Mutating a nanobody against an Arthrobacter monooxygenase

The starting design is a 113-residue nanobody (VHH) modelled against a helical patch and a neighbouring strand of the antibiotic biosynthesis monooxygenase from Arthrobacter sp. MYb227. All structures here are computed, and the effects on binding are estimates that no experiment has tested.

Target sequence: MRRRKQEESIVGKSLKQHPSNAGTPIFAEVTFCVVARYTVRKAEITTVIENLQRLSQATKLEPGNLEYHFFQNLEESSEILVFERYTDGAAFKAHRESGHFQRFAIQEVIPRLLSRSVETFTAPPSA

Starting nanobody: EVQLVESGGGVVQPGGSLRLSCVASRIDFRESVLAWYRQTPGNQRDWLATIFADGSTIYADSVKGRFTVSRDNAKNTVYLQMNSLRPEDTALYYCRDMYWDYWGQGTLVTVSS

Structure prediction before any mutation:
């Protein structure tokens, strides 16, 4: 009985270096998603939007950013939603450490907000 | 969960000094960006200063030259040194994590003649 375990062990070492290919993918690829919700003092809305436009333009050049969109609530103009998608959490970390995030988000947008929430989750890639 | 705890508030005469502390736990402190805010009754919180992960700082014009923010990565602590205090500096002072929007509960500073 024990003499046959070494044969399976050799095959097992070869398989650890491959992605699993047992039929259909055993897992779906996932991306790292972010939803940020801002409430902006009405006098600051124009400035926040201008800085978000600059932030969006720079963010879309990041190799790990897959999507960056922001939306003003049609029913409450002081509310803005930002949807972001990254290849993984490390890509989102790189986004937050970027010069454009520090310049446009940390220095300009975030201090002008009345409130802010940030939620993260994983989801399959967009179709 | 992330906790930010401010301390060091108290009563001080005009022209005096105080040093506030914000101890952070369960965050990646060395890479964090932290800020000090203050709030008077009936008003929104006002931004005062931000300290970045590399130790660089920015200040609101209202406190520039009087307040200094610093960090001690070994103690997971951010400090606000407040000098030349004025009655209008009376407020509840908050520490904020700028990446995840966590806030402390605040520490009260009263500057009274």
């Amino acid at each position: 009985m024990r003499r046959r375990k070494q044969e399976e062990s050799i095959v097992g070492k070869s398989l650890k270096q491959h992605p699993s290919n047992a039929g259909t993918p055993i897992f779906a690829e996932v991306t790292f998603c972010v939803v940020a919700r801002y409430t902006v003092r009405k006098a600051e809305i124009t400035t926040v939007i201008e800085n978000l436009q600059r932030l969006s333009q720079a963010t879309k050049l990041e190799p790990g950013n897959l999507e960056y969109h922001f939306f003003q609530n049609l029913e409450e103009s002081s509310e803005i939603l930002v949807f972001e998608r990254y290849t993984d959490g490390a890509a989102f970390k790189a986004h937050r450490e970027s010069g454009h995030f520090q310049r446009f988000a940390i220095q300009e947008v975030i201090p002008r907000l009345l409130s802010r929430s940030v939620e993260t989750f994983t989801a399959p890639p967009s179709a | 969960e992330v906790q930010l705890v401010e301390s060091g508030g108290g009563v001080v005469q005009p022209g005096g000094s105080l040093r506030l502390s914000c101890v952070a736990s369960r965050i990646d402190f060395r890479e964090s960006v932290l800020a000090w805010y203050r709030q008077t009754p009936g008003n929104q919180r006002d931004w005062l200063a931000t300290i970045f992960a590399d130790g660089s700082t920015i200040y609101a014009d209202s406190v520039k030259g009087r307040f200094t923010v610093s960090r001690d990565n070994a103690k997971n602590t951010v400090y606000l040194q407040m000098n030349s205090l004025r009655p209008e500096d009376t407020a509840l002072y908050y520490c904020r994590d700028m990446y995840w929007d966590y806030w402390g509960q605040g520490t009260l500073v009263t500057v009274s003649s």

Residues are numbered sequentially along each chain, not by an antibody scheme. Both chains have an R96 at the outset.

The binder's CDR3 supplies much of the interface. Its M98 rests on target I110, Y99 on target R96, F101 and I106, W100 on target F92, R96, V118 and T120, and D101 on target R116. Backbone hydrogen bonds tie the loop to target R96 and R116. In CDR2, F52 covers target Q102, I106 and Q107, and I58 also meets Q107. Framework residues Q44 and W47 touch target L114 and P111, respectively. Binder E31 forms a salt bridge with target K93 but lies near the negative target E97, while binder R96 sits close to another positive charge, target R116.

1. The first candidate carries M98I, and predicted affinity is far lower. Binder M98 lies against target I110 and makes a backbone hydrogen bond to target R116; with isoleucine, the nanobody cannot be placed reliably. Both residues are hydrophobic, so shape may be the issue: isoleucine branches next to the backbone and lacks methionine's flexible reach. The start remains the working design.

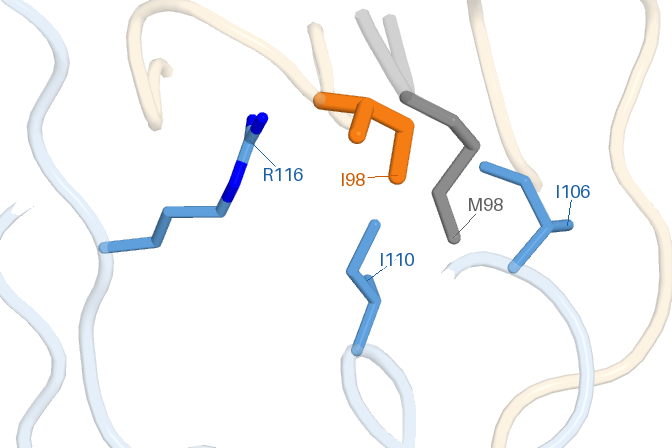
M98I near target I106, I110 and R116, with the old side chain in gray, the new one in orange and target residues in blue. These views use one predicted model apiece and draw its polar contacts as dashes; the discussion ignores those that don't recur across predictions.

2. F52V+M98W is predicted to be strongly deleterious and is dropped. No dependable binding arrangement emerges. Valine removes the ring that covers target Q102, I106 and Q107, while tryptophan puts a broad, rigid group where methionine meets target I110. One could leave a gap and the other cause crowding, but their effects cannot be separated.

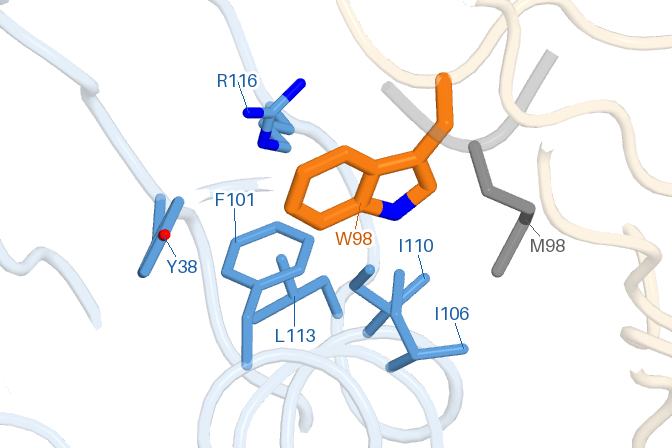
The M98W mutation among target Y38, F101, I106, I110, L113 and R116.

3. With M98F, the modelled interaction gets much weaker, so methionine stays. Its contacts with target I110 and R116 give way to an uncertain placement. As both branched and aromatic replacements fare poorly, this spot seems to need a slender, adaptable chain as well as hydrophobicity.

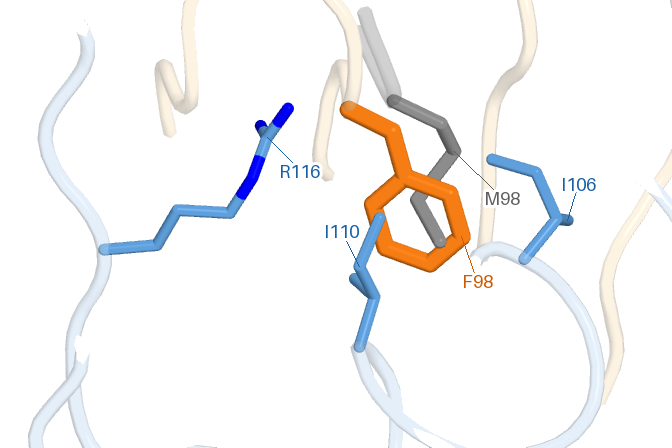
M98F beside target I106, I110 and R116.

4. W100Y sharply decreases predicted affinity and is set aside. Binder W100 spans target F92, R96, V118 and T120, whereas the tyrosine candidate has no well-defined position on the target. The swap preserves aromatic character, but a single ring with a polar hydroxyl probably cannot cover the same surface as tryptophan's fused rings.

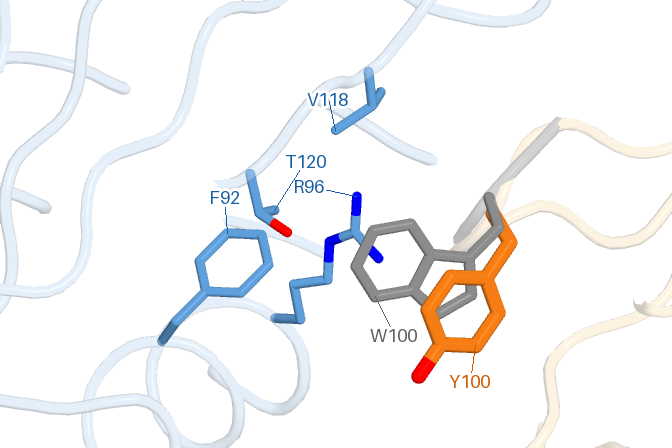
W100Y laid onto the earlier design's pose, with target F92, R96, V118 and T120.

5. Next comes I58N, for which predicted binding is far weaker. Binder I58 leans on target Q107, and the asparagine complex is too uncertain to show what replaces that contact. The cause is unclear, since so modest a contact does not readily explain so large a loss. The working design is unchanged.

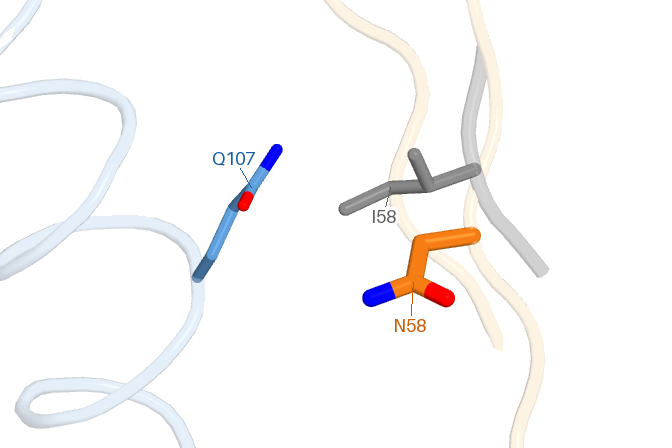
I58N next to target Q107.

6. D101L is predicted to be highly deleterious and is not kept. Binder D101 lies against target R116, and with leucine the nanobody finds no convincing fit. Removing a negative charge near both target R116 and binder R96 may leave their mutual repulsion uncompensated.

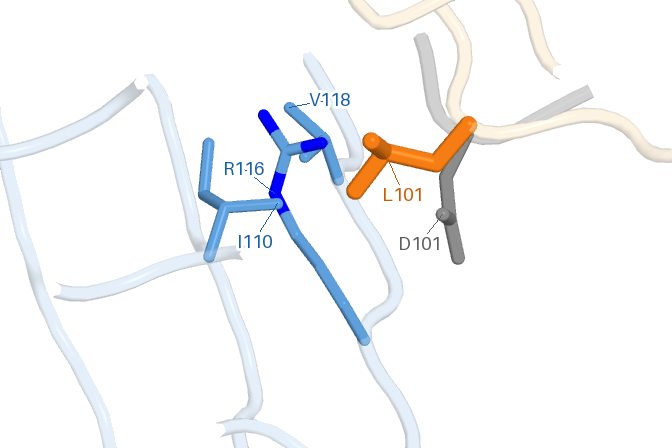
D101L superimposed on the earlier design's pose, with target I110, R116 and V118.

7. For R96H+Y99I, predicted affinity is higher, and this candidate becomes the working design. Binder H96 only grazes target R116, and because histidine is mostly uncharged, it plausibly relieves the repulsion that arginine brings. Binder I99 keeps the packing and a backbone hydrogen bond with target R96, but gives up tyrosine's contacts with target F101, I106 and R116. The nanobody shifts, bringing its V33 onto target I106 and its M98 onto target I106 and P111. Binder E31 moves away from target E97, I58 from target Q107, and W100 from target T120. Neither mutation can be credited alone from this comparison.

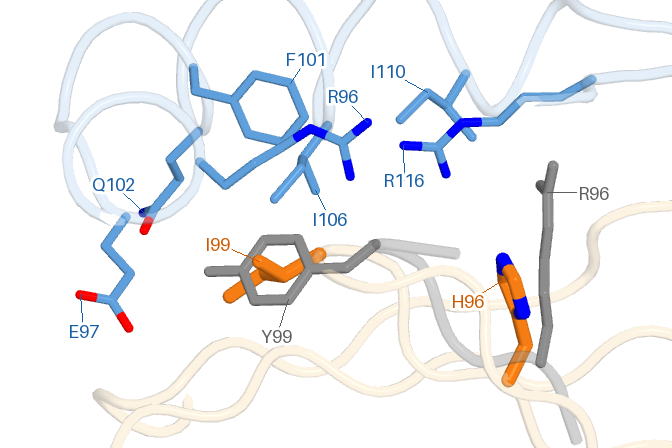
R96H+Y99I with target residues including R96, F101, I106 and R116.

8. The reversion H96R makes predicted binding much weaker. Histidine's light touch on target R116 is exchanged for a complex with no settled geometry, consistent with renewed repulsion between the arginines. This isolates binder position 96: histidine matters, at least alongside I99, and is retained. Whether Y99I itself helps remains open.

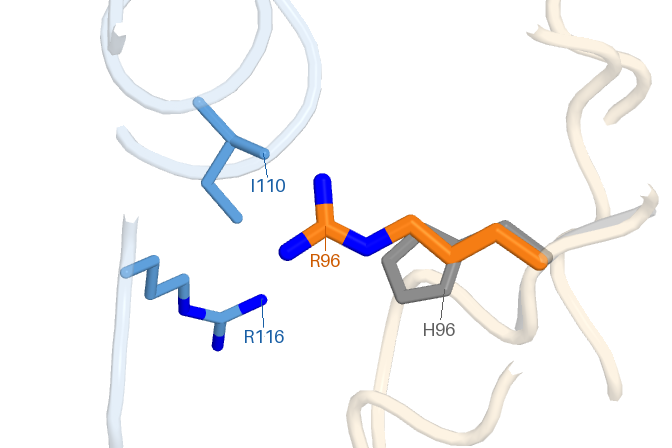
H96R near target I110 and R116.

9. With M98E+I99Y, predicted affinity decreases steeply, and the pair is discarded. Binder M98 now sits among target I106, I110 and P111, and I99 against target R96; the candidate gives no trustworthy contacts to compare. Burying a charged glutamate in that nonpolar patch is likely to be costly, although the returning tyrosine may also fit poorly in the shifted interface.

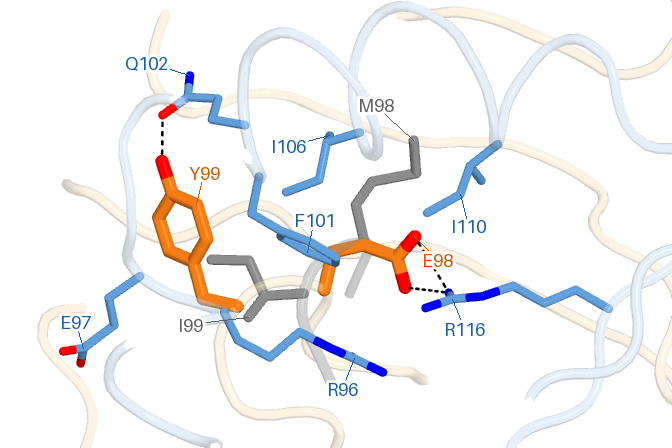
M98E+I99Y with target residues including R96, F101, I106, I110 and R116.

10. D101E is predicted to be beneficial and joins the working design. At this stage binder D101 touches target R116 and forms a salt bridge with it. Glutamate, longer by one methylene, bridges to both target R96 and R116 and lies against target R96 and V118, so extra reach with the same charge is a likely explanation. The binder also moves: Q44 slides from target L114 to S115, and M98 trades target P111 for a backbone hydrogen bond to target R96. The gain comes despite binder D46 losing a salt bridge to target R41 and binder D28 approaching the like-charged target E97.

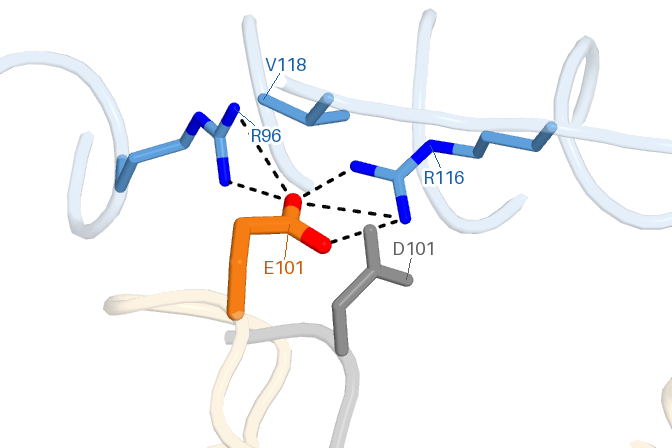
D101E beside target R96, R116 and V118.

11. The modelled interaction gets stronger with I58S, which is carried forward. In the working design's current pose, binder I58 touches target I106 and Q107, whereas serine makes no lasting contact. As the nanobody resettles, its H96 gains a hydrogen bond to target R116, Q44 returns to target L114, and M98 regains target P111 while releasing its bond to target R96. Binder D28 leaves target E97. The benefit therefore appears indirect. Since asparagine, also polar, fares badly in the starting design, serine's smaller size or the intervening mutations may make the difference.

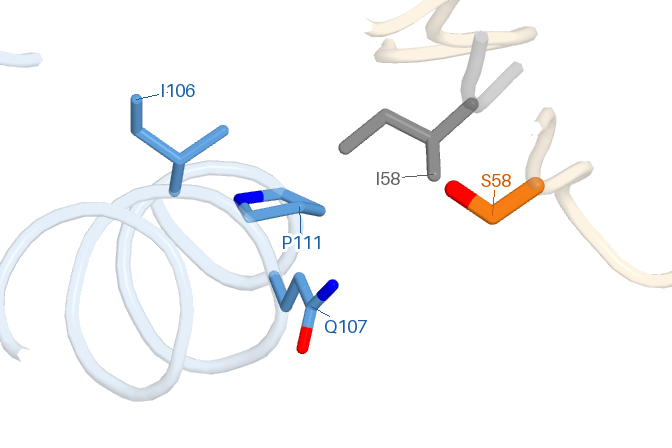
I58S near target I106, Q107 and P111.

12. W100F leaves predicted affinity far lower, and tryptophan stays. Binder W100 now lies across target F92, K93 and R96, but phenylalanine yields no credible docking. Phenylalanine lacks tyrosine's hydroxyl and still fares poorly, which suggests that their shared shortcoming is the loss of the large indole ring.

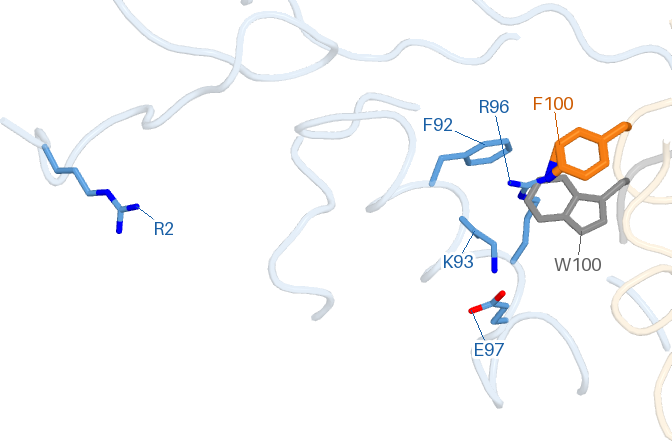
W100F with target R2, F92, K93, R96 and E97.

13. The pair F52W+Y102M is predicted to be strongly deleterious and is not adopted. Binder W52 keeps phenylalanine's contacts with target I106 and Q107 but loses target Q102, and a shift takes binder M98 off target P111. The bulkier ring may displace the nanobody. Binder position 102 has no persistent target contact before or after, yet it could influence CDR3's shape, so either mutation may be responsible.

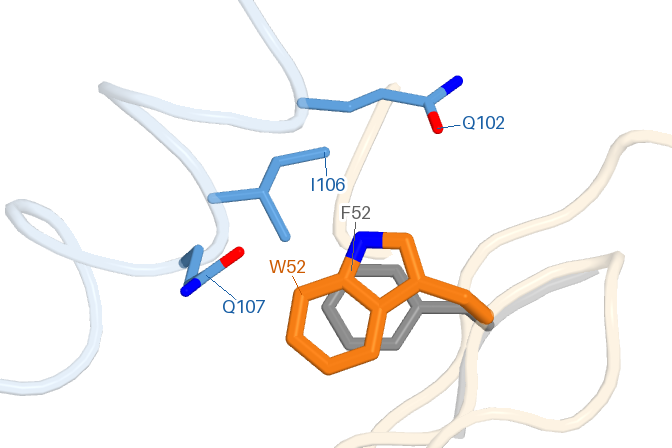
The F52W mutation beside target Q102, I106 and Q107.

14. With F52A, predicted binding is much weaker, so the working design stands. The ring that spreads over target Q102, I106 and Q107 is cut back to a methyl group, and the binder's placement becomes doubtful. This stretch of helix appears to need a broad side chain against it.

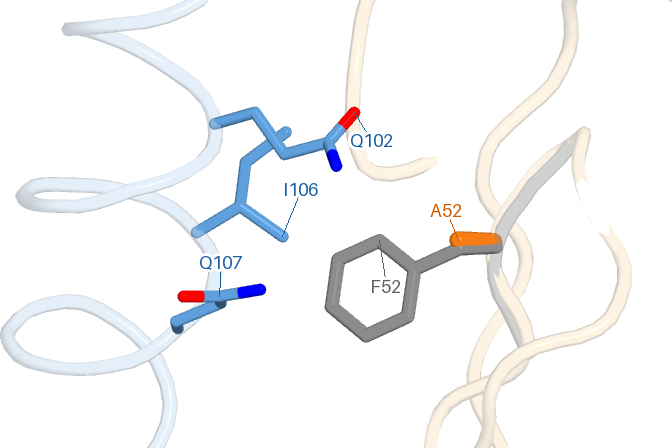
F52A overlaid on the earlier design's pose, with target Q102, I106 and Q107.

15. W100D greatly decreases predicted affinity and is rejected. Tryptophan's packing against target F92, K93 and R96 gives way to an unresolved binding mode. An acid might seem a natural partner for lysine and arginine, but their long side chains also offer surface for a ring to lie on, which a short aspartate probably cannot use.

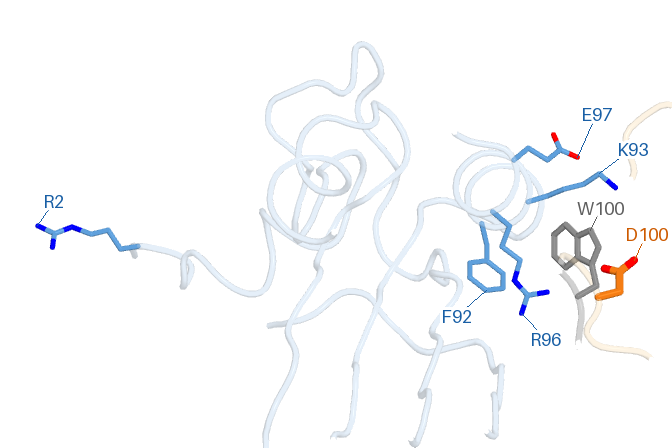
W100D among target R2, F92, K93, R96 and E97.

16. For M98V+E101D, the modelled interaction gets far weaker, and neither mutation is kept. Binder V98 retains target I106, I110 and the backbone bond to target R116, but misses target P111. Binder D101 still pairs with target R116, yet no longer reaches target R96 or V118. In the altered pose, binder H96 loses its hydrogen bond to target R116, and a new salt bridge from binder E1 to target R3 does not compensate. Both shortened side chains may contribute, in line with the earlier single mutations at these positions.

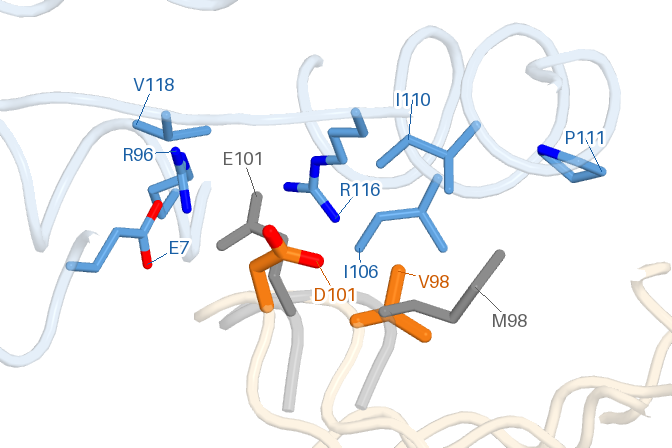
M98V+E101D with target residues including R96, I106, I110, P111, R116 and V118.

17. F52Y+I99N is predicted to be roughly neutral, leaving the working design in place. Binder Y52 covers target Q102, I106 and Q107, as phenylalanine does. Binder N99 keeps the backbone hydrogen bond to target R96 and replaces isoleucine's packing with a hydrogen bond to that residue's backbone. Both mutations seem tolerated, though opposing effects could be cancelling.

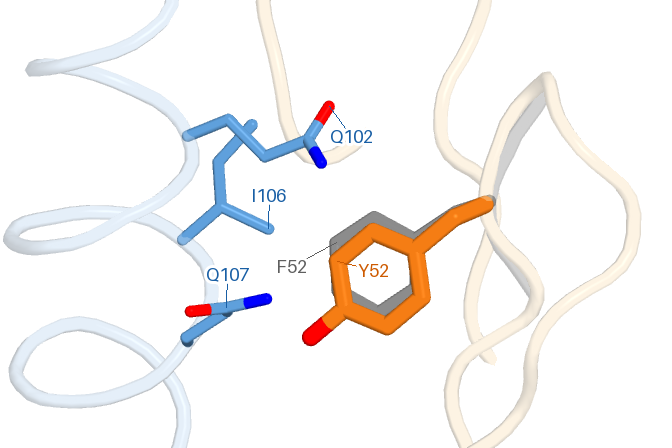
The F52Y mutation against target Q102, I106 and Q107.

The best design overall is candidate 11, which carries I58S+R96H+Y99I+D101E. Its predicted binding is far stronger than that of the start, and its interface is modelled with confidence.

Final nanobody: EVQLVESGGGVVQPGGSLRLSCVASRIDFRESVLAWYRQTPGNQRDWLATIFADGSTSYADSVKGRFTVSRDNAKNTVYLQMNSLRPEDTALYYCHDMIWEYWGQGTLVTVSS

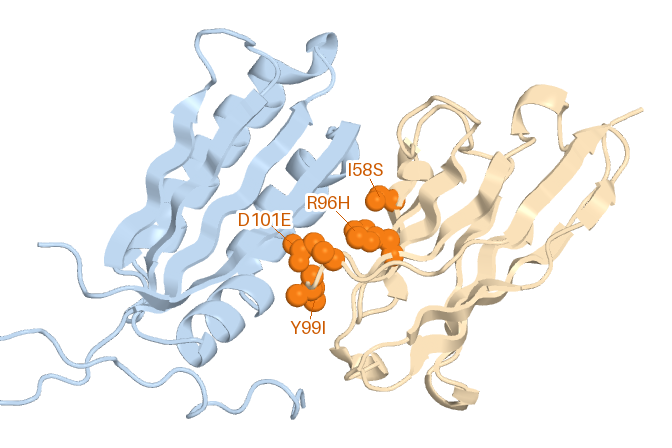
The whole final complex, with the target in pale blue, the binder in pale orange and side chains that differ from the start as orange spheres.

The predictions favor a CDR3 that complements target R96 and R116. Glutamate at binder position 101 reaches both arginines, and histidine at binder position 96 hydrogen-bonds to R116. Around this polar centre, they favor three well-fitted hydrophobic side chains: flexible M98 on target I106, I110 and P111, broad W100 on target F92, K93 and R96, and F52, or possibly tyrosine, on target Q102, I106 and Q107. Binder V33, Q44, D46 and W47 add support at target I106, L114, R41 and P111, respectively.

There seems to be more freedom at binder position 99, where the backbone bond to target R96 survives different side chains. At binder position 58, a small serine is favored over isoleucine in the final setting, even without a contact of its own.

The predictions argue against arginine at binder position 96, a shorter or nonpolar residue at 101, branched, aromatic or acidic replacements at 98, smaller side chains at 100, and removing the ring at 52. Even conservative swaps deserve care at these positions, where length and shape appear to matter as much as chemical class.